# Variants of a minibinder against an EVE domain-containing protein

Target, an EVE domain-containing protein: MADWIYILNPHRDVLDQEPCDKEKILGLAQEDPEAEFWLSRRNRMVPGDRVWFFFTSPDAAIAAVGEVDEEPRVDPDDPDVSYLVPVTLLADATKALYRAPVGRDELGLGQVRSVQKVKPAALPVLLARAGL

Starting binder: GSIEILPDVIKLISPKGEIVFIFVDKKKVSIGVRAPGRQFYTVRKFNAKLITEEDIRAVLARYGLAKFAKRTFESVLRRR

Here is the predicted structure of the unmutated complex.
Amino acid sequence: MADWIYILNPHRDVLDQEPCDKEKILGLAQEDPEAEFWLSRRNRMVPGDRVWFFFTSPDAAIAAVGEVDEEPRVDPDDPDVSYLVPVTLLADATKALYRAPVGRDELGLGQVRSVQKVKPAALPVLLARAGL
Amino acid sequence: GSIEILPDVIKLISPKGEIVFIFVDKKKVSIGVRAPGRQFYTVRKFNAKLITEEDIRAVLARYGLAKFAKRTFESVLRRR
């Protein structure tokens, strides 16, 4: 099992025709505790991995978390480049992170890439803040 | 709107250009929708043995695709 940081940019990423910001993600997790995302970038994510969602400016922080719940598929419309990575939101943990997001400094991040592993030193902070 | 029945996926495109992928396996039917942007989300997951045409219609109606509900369900039945 690995822990990943996944960037969501509310100015670019859209969910249900609205900007994909932390409020939208929280709302989805509360409305449907089994709610699932299909992420387009995979890196080496596999079932059982956790995905910590970093929302770009203005938040610049992790405010949601999910779990890869089954084997990723290639995207049928872009099979050489894109994936469908199914992630189910962890609703209680996401609510905790919404209330107390974890910022760049706490994560020890310089430059945030689109998908990267959580540094070992940052994981305890994330787990404690998410109540995991 | 349009429907395309492919070997591994059922693909629908809404009048607004949203892409709907439906994947069917022996246990479940997974429906995900991509709006403009890079992320899909799963609208619903259904038990493959219990899913009904009305379940599919309810999901598809949200995207102006209700007219494809019967064809979609017929394809789902053939795949599970």
């Amino acid at each position: 099992m690995a822990d990943w940081i996944y960037i969501l940019n509310p100015h670019r990423d859209v969910l249900d025709q609205e900007p994909c910001d932390k409020e939208k993600i929280l709302g989805l997790a509360q409305e449907d505790p089994e709610a699932e995302f299909w992420l387009s970038r995979r890196n080496r994510m596999v079932p059982g991995d956790r995905v910590w969602f970093f929302f770009t400016s203005p938040d610049a922080a992790i405010a949601a978390v999910g779990e890869v719940d089954e084997e990723p598929r290639v995207d049928p419309d872009d099979p050489d480049v894109s994936y469908l990575v199914p992630v189910t939101l962890l609703a209680d943990a996401t609510k905790a992170l919404y209330r107390a997001p974890v910022g760049r400094d706490e994560l020890g991040l310089g430059q945030v890439r689109s998908v990267q592993k959580v540094k070992p030193a940052a994981l305890p902070v994330l787990l404690a803040r998410a109540g995991l | 709107g349009s429907i395309e029945i492919l070997p591994d996926v059922i693909k629908l495109i809404s009048p607004k250009g949203e892409i709907v992928f439906i994947f069917v396996d022996k246990k479940k039917v997974s429906i995900g929708v991509r709006a403009p942007g890079r992320q899909f989300y799963t609208v619903r997951k259904f038990n493959a043995k219990l899913i009904t045409e009305e379940d599919i219609r309810a999901v598809l109606a949200r995207y102006g695709l209700a007219k494809f509900a019967k064809r979609t369900f017929e394809s789902v039945l053939r795949r599970r």

All structures and effects described here are computed predictions, untested by experiment.

## Design 1: R62K

Binder R62, on helix 1, formed a salt bridge with target D16. Changing it to lysine left predicted affinity about the same. K62 lost the bridge and only grazed target Q17, suggesting that the bridge contributed little. The starting binder remained the baseline.

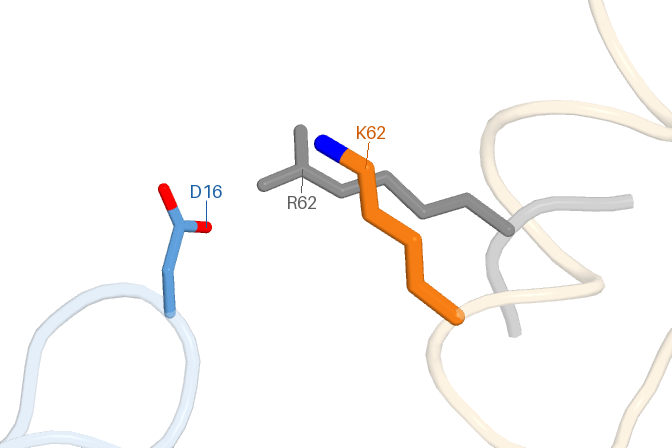
R62K and target D16, with the old side chain gray, the new one orange and the target blue. In every panel, a dashed line is a polar contact in that particular model; the text goes by what most predictions agree on, which may be fewer bonds.

## Design 2: Y41M

Binder Y41, on strand 5, lay against target L15, D16 and F37 and hydrogen-bonded to D16. Methionine was predicted to weaken binding. M41 sat elsewhere, pairing with the backbone of target W38 and touching W38 and L84. This shift apparently did not repay the loss of the ring and its hydroxyl.

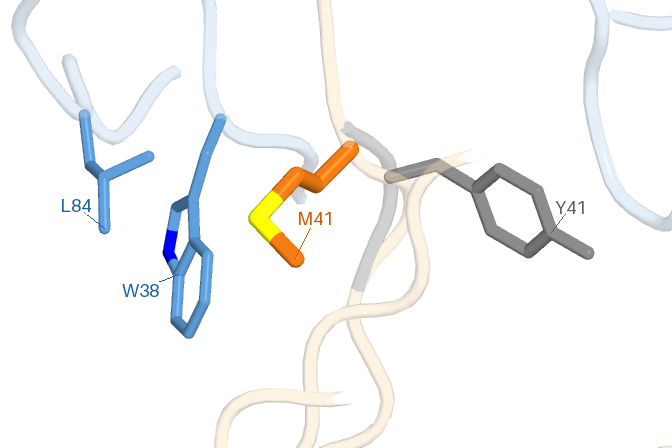
Y41M with target W38 and L84, the old binder overlaid on the new pose.

## Design 3: R38L

Binder R38, in a loop, held its positive charge near the like charges of target R12 and R41. Leucine was predicted to be harmless but no improvement, and was not kept. L38 rested against target D13, V14 and L15. Relieving the repulsion was seemingly not enough, or was offset by contacts lost elsewhere.

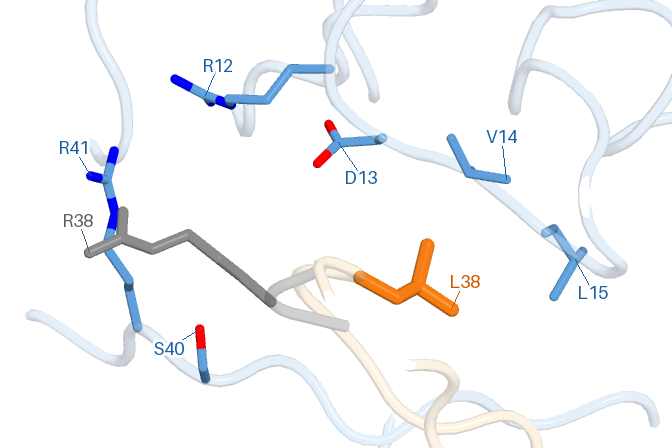
R38L with target R12, D13, V14, L15 and R41.

## Design 4: F40Y

Binder F40, on strand 5, paired with the backbone of target W38 and touched W38 and L84. Predicted affinity was lower with tyrosine. Y40 moved into a largely hydrophobic pocket formed by target L8, D13, V14, L15, C20, F37 and L39, hydrogen-bonding to the V14 and L15 backbone. Burying its hydroxyl may have cost more than those bonds returned.

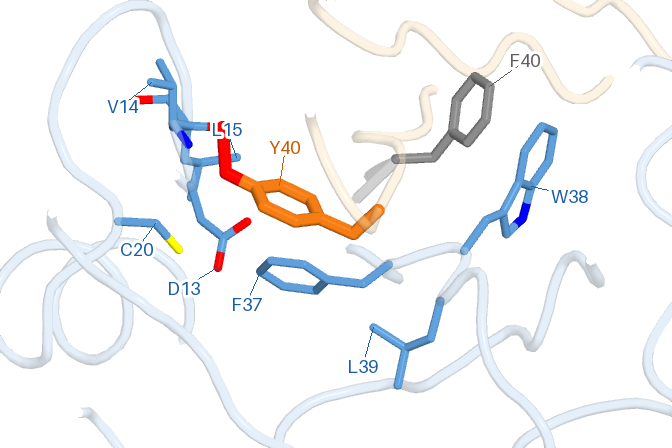
F40Y with target D13, V14, L15, C20, F37, W38 and L39.

## Design 5: Y41A

This mutation removed the binder ring that contacted target L15, D16 and F37. The predicted effect was negative. The binder could not be placed reliably, so contacts cannot explain the result, although it fits a need for tyrosine's broad surface.

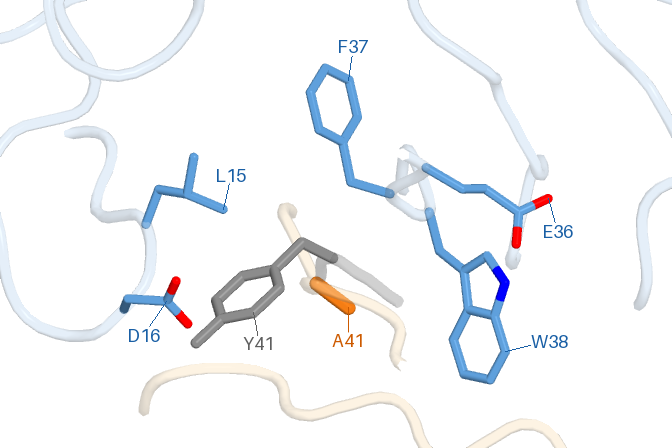
Y41A with target L15, D16, E36, F37 and W38.

## Design 6: F21H

Binder F21, on strand 3, covered target P76, D77 and L84. The histidine variant was expected to be a weaker binder. Its position on the target was uncertain, leaving only the conjecture that a polar ring suits proline and leucine less well.

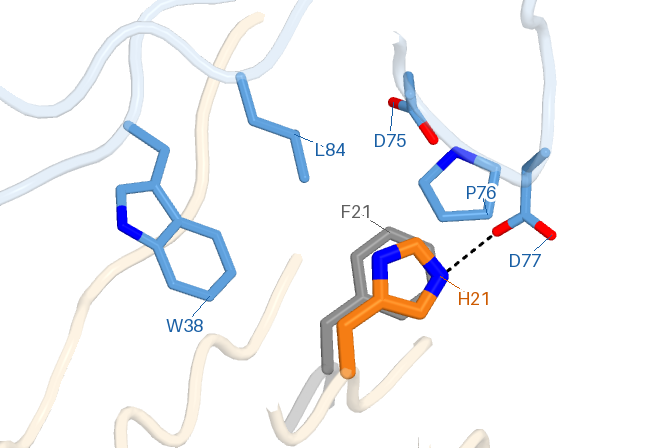
F21H with target P76, D77 and L84.

## Design 7: G32A

Binder G32, on strand 4, made only glancing contact with target W38. Adding a methyl group was predicted to be harmful. No dependable binding geometry emerged to show why; there may be no room for a side chain here.

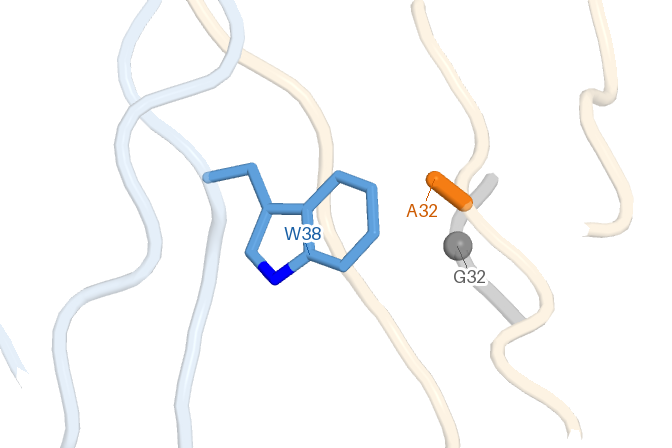
G32A with target W38.

## Design 8: R44Y

Binder R44, on strand 5, had no consistent contact with the target. Tyrosine was predicted to strengthen binding, and this design became the baseline. Y44 hydrogen-bonded to target D16. Elsewhere, binder D25 gained a salt bridge with target R73 and binder Q39 paired with the backbone of target S40, while binder R34 lost its bridges to target D75 and D77. The benefit may owe as much to this resettling as to the tyrosine's own bond.

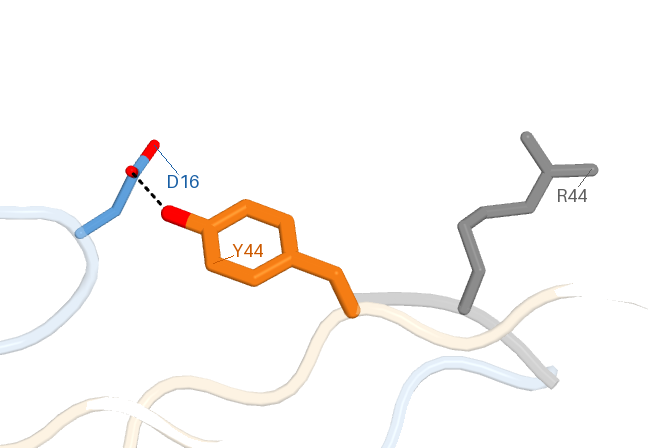
R44Y with target D16.

## Design 9: R38S

In the new baseline, binder R38 leaned on target R12 and hydrogen-bonded to its backbone. With serine, predicted affinity was much higher, and the baseline became R44Y+R38S. S38 hydrogen-bonded to target D13 and the V14 backbone. Nearby, binder A35 gained contact with target V14, and binder Q39 with target R12 and D13. A small polar residue probably let the loops fit closely. Leucine had also removed the charge, though in a different background, but its side chain could offer no hydrogen bond.

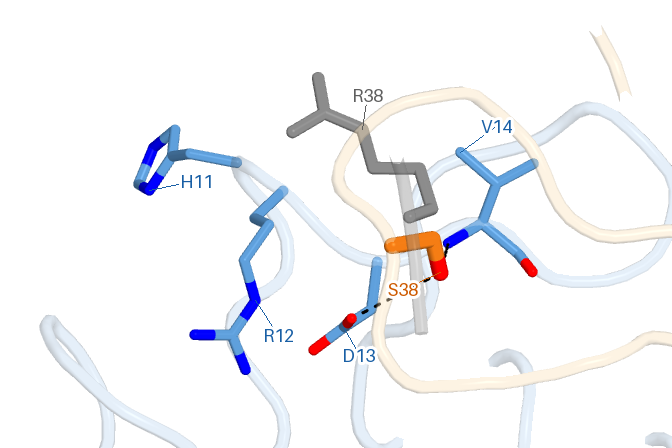
R38S with target H11, R12, D13 and V14.

## Design 10: R62S

Binder R62 now combined its salt bridge to target D16 with a backbone hydrogen bond to target Q17. The predicted effect of serine was neutral, and the baseline stood. S62 kept the backbone bond and added a side-chain bond to Q17, which may have compensated for the missing bridge.

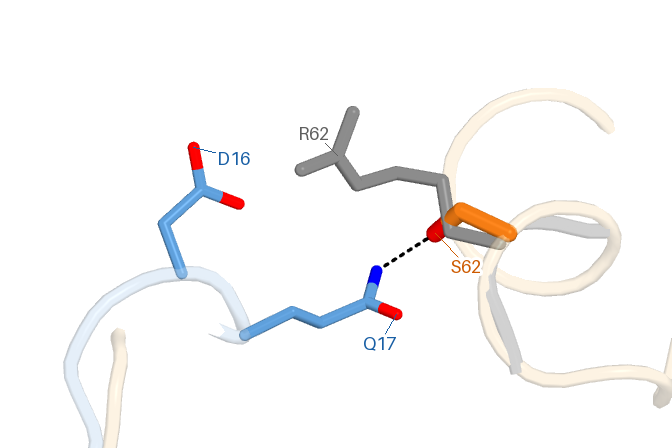
R62S with target D16 and Q17.

## Design 11: K28R

Binder K28, on strand 4, formed salt bridges with target E36 and E70. Arginine made no appreciable difference to predicted binding and was not adopted. R28 retained only E70, and the bridge from binder D25 to target R73 also disappeared. The lost charge pairs were probably minor contributors.

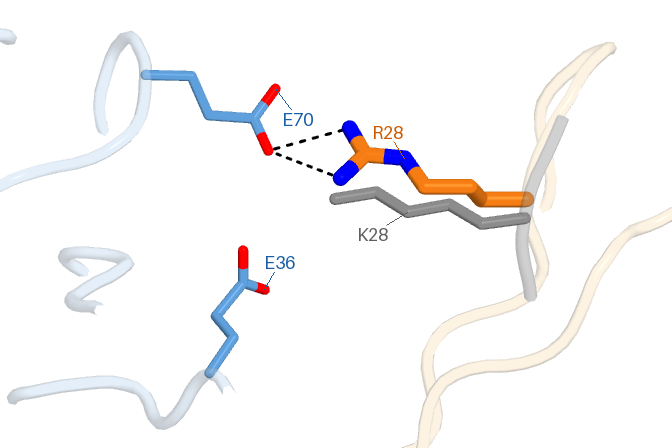
K28R with target E36 and E70.

## Design 12: V43W

Binder V43, on strand 5, nestled against target E36, F37 and W38. Tryptophan was predicted to weaken binding greatly. W43 kept those neighbors and reached target P86, but binder F23 lost target P76, and salt bridges to target R73 and E36 broke. The bulky ring may have pried the surrounding interface out of place.

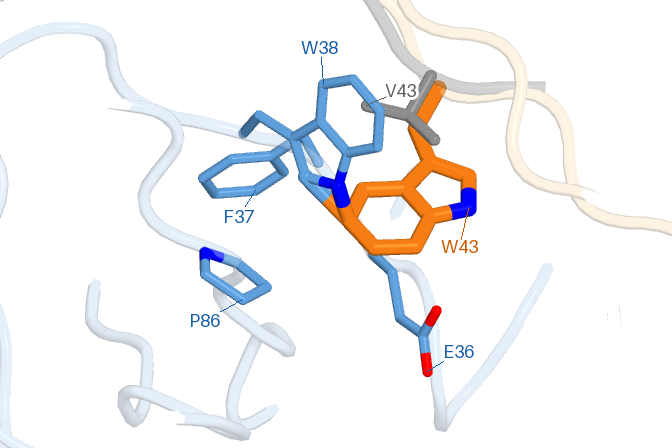
V43W with target E36, F37, W38 and P86.

## Design 13: F23D

Binder F23, on strand 3, sat among target W38, R73, P76 and L84. Aspartate lowered predicted affinity. D23 still touched W38 and formed a salt bridge with R73, but it gave up P76 and L84 and approached the negative charge of target E70. The bridge was likely a poor exchange for aromatic packing.

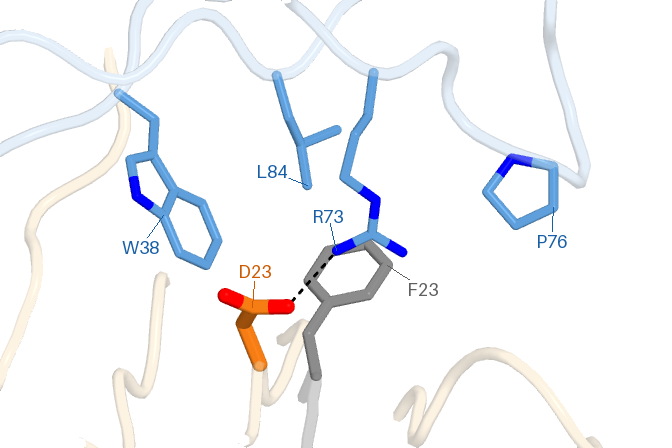
F23D with target W38, R73, P76 and L84.

## Design 14: F23R

This mutation put a positive charge in place of the same ring beside target W38, R73, P76 and L84. It was predicted to be harmful. Binder R23 bridged to target E70 but lay near the like charge of R73, and binder V9 and F21 lost contact with target P76. With either charge meeting both a partner and a repellent neighbor, this patch appears to prefer a neutral, hydrophobic group.

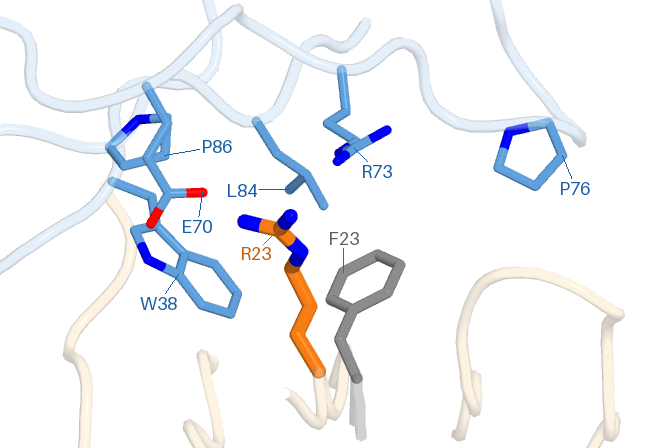
F23R with target W38, E70, R73, P76 and L84.

## Design 15: R62K

Lysine again replaced binder R62, this time in the R44Y+R38S baseline, where the arginine engaged target D16 and Q17. Predicted affinity was essentially unchanged, and arginine stayed. K62 preserved both the salt bridge and the backbone hydrogen bond, consistent with a tolerant position.

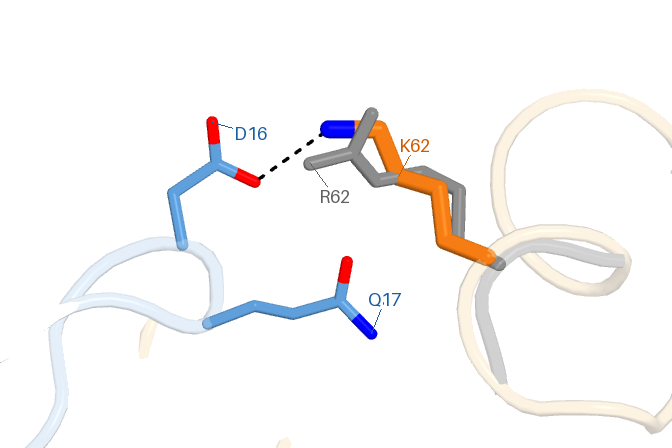
R62K with target D16 and Q17.

## Design 16: Y63K

Binder Y63, on helix 1, rested against target Q17. The lysine variant was expected to be a far weaker binder. K63 scarcely reached Q17, binder T42 lost contact with target D16, and salt bridges to target R73 and E36 vanished. The local loss seems too small to explain this, so the ring may also have supported the binder's own structure.

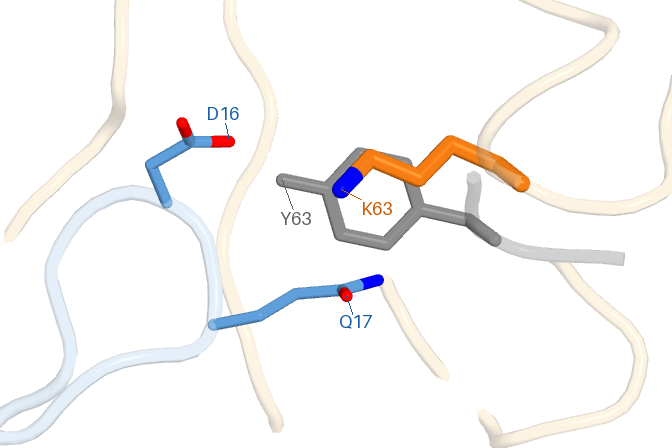
Y63K with target D16 and Q17.

## Design 17: R34S

Binder R34, on strand 4, no longer had a lasting target contact in this baseline. Serine was predicted to be neither helpful nor harmful and was not carried forward. S34 was likewise unengaged, which probably explains the indifference, although binder K28 and Q39 lost some contacts.

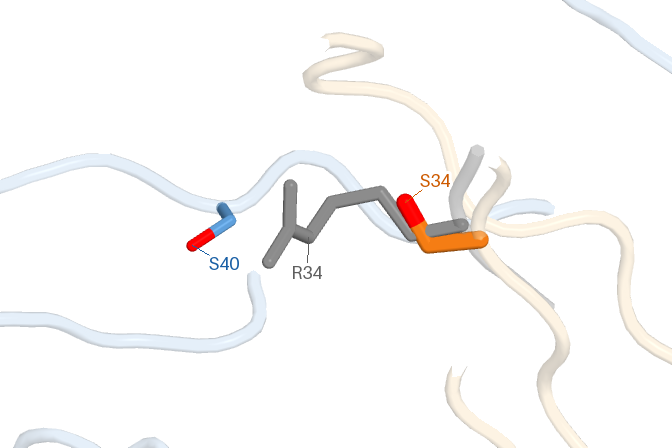
R34S with target S40.

## Design 18: F40I

Binder F40 had by now left its starting place beside target W38 for the pocket lined by target L8, D13, L15, C20, I25, F37 and L39. Isoleucine raised predicted affinity and was kept. I40 added target V14 and no longer touched I25 or L39, while binder S38 lost its hydrogen bond to target D13. A compact, branched side chain may fit this pocket better than a ring. That would agree with the tyrosine result, though its baseline differed.

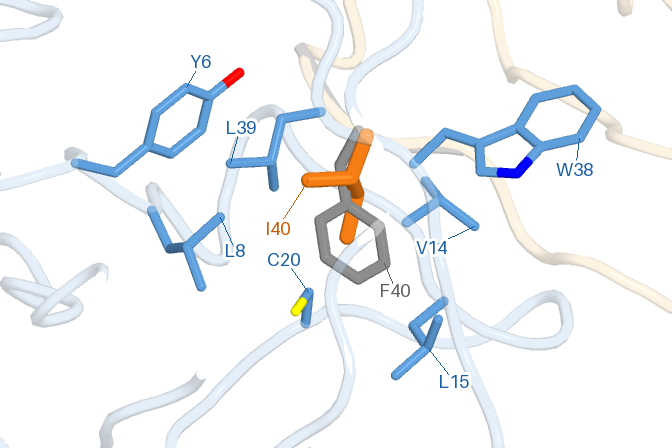
F40I with target L8, V14, L15, C20 and L39.

## R38S+F40I+R44Y

The highest-ranked design: GSIEILPDVIKLISPKGEIVFIFVDKKKVSIGVRAPGSQIYTVYKFNAKLITEEDIRAVLARYGLAKFAKRTFESVLRRR

It was predicted to bind much more strongly than the starting binder, and its interface was modelled with confidence.

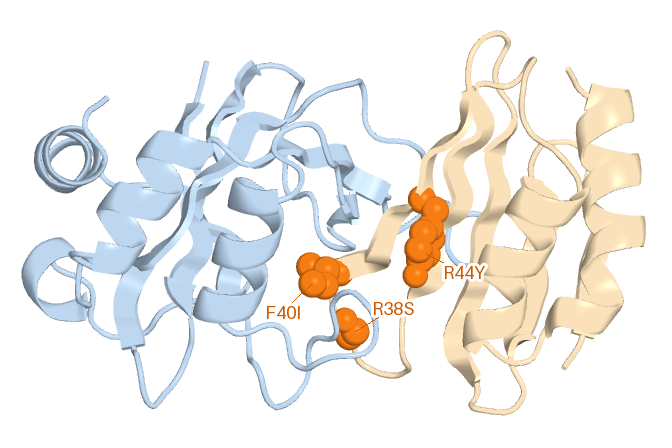
The final complex, with the target pale blue, the binder pale orange and the R38S+F40I+R44Y side chains as orange spheres.

## What the predictions favor

The predictions favor a binder strand paired with the target backbone at W38. Along it, binder position 40 suits a compact hydrophobic residue in the pocket around target L8, L15 and F37. Binder Y41, which ended against target W38 and L84, was preferred to methionine or alanine in the starting background, and position 43 strongly favored valine over tryptophan. Tyrosine was preferred to arginine at 44, perhaps indirectly, since it was not among the final contacts.

In the preceding binder loop, the models favor a small hydrogen-bonding residue at 38, facing target D13 and V14, with Q39 bonded to the backbone of target S40. They also favor binder F21 and F23 over the patch around target P76, and binder Y63 against target Q17.

Binder positions 28, 34 and 62 tolerated the mutations tried, suggesting that individual salt bridges matter less than fit. The changes to avoid in the binder are a charge at 23, lysine at 63, a polar ring at 21 or 40, great bulk at 43, and even a methyl group at 32.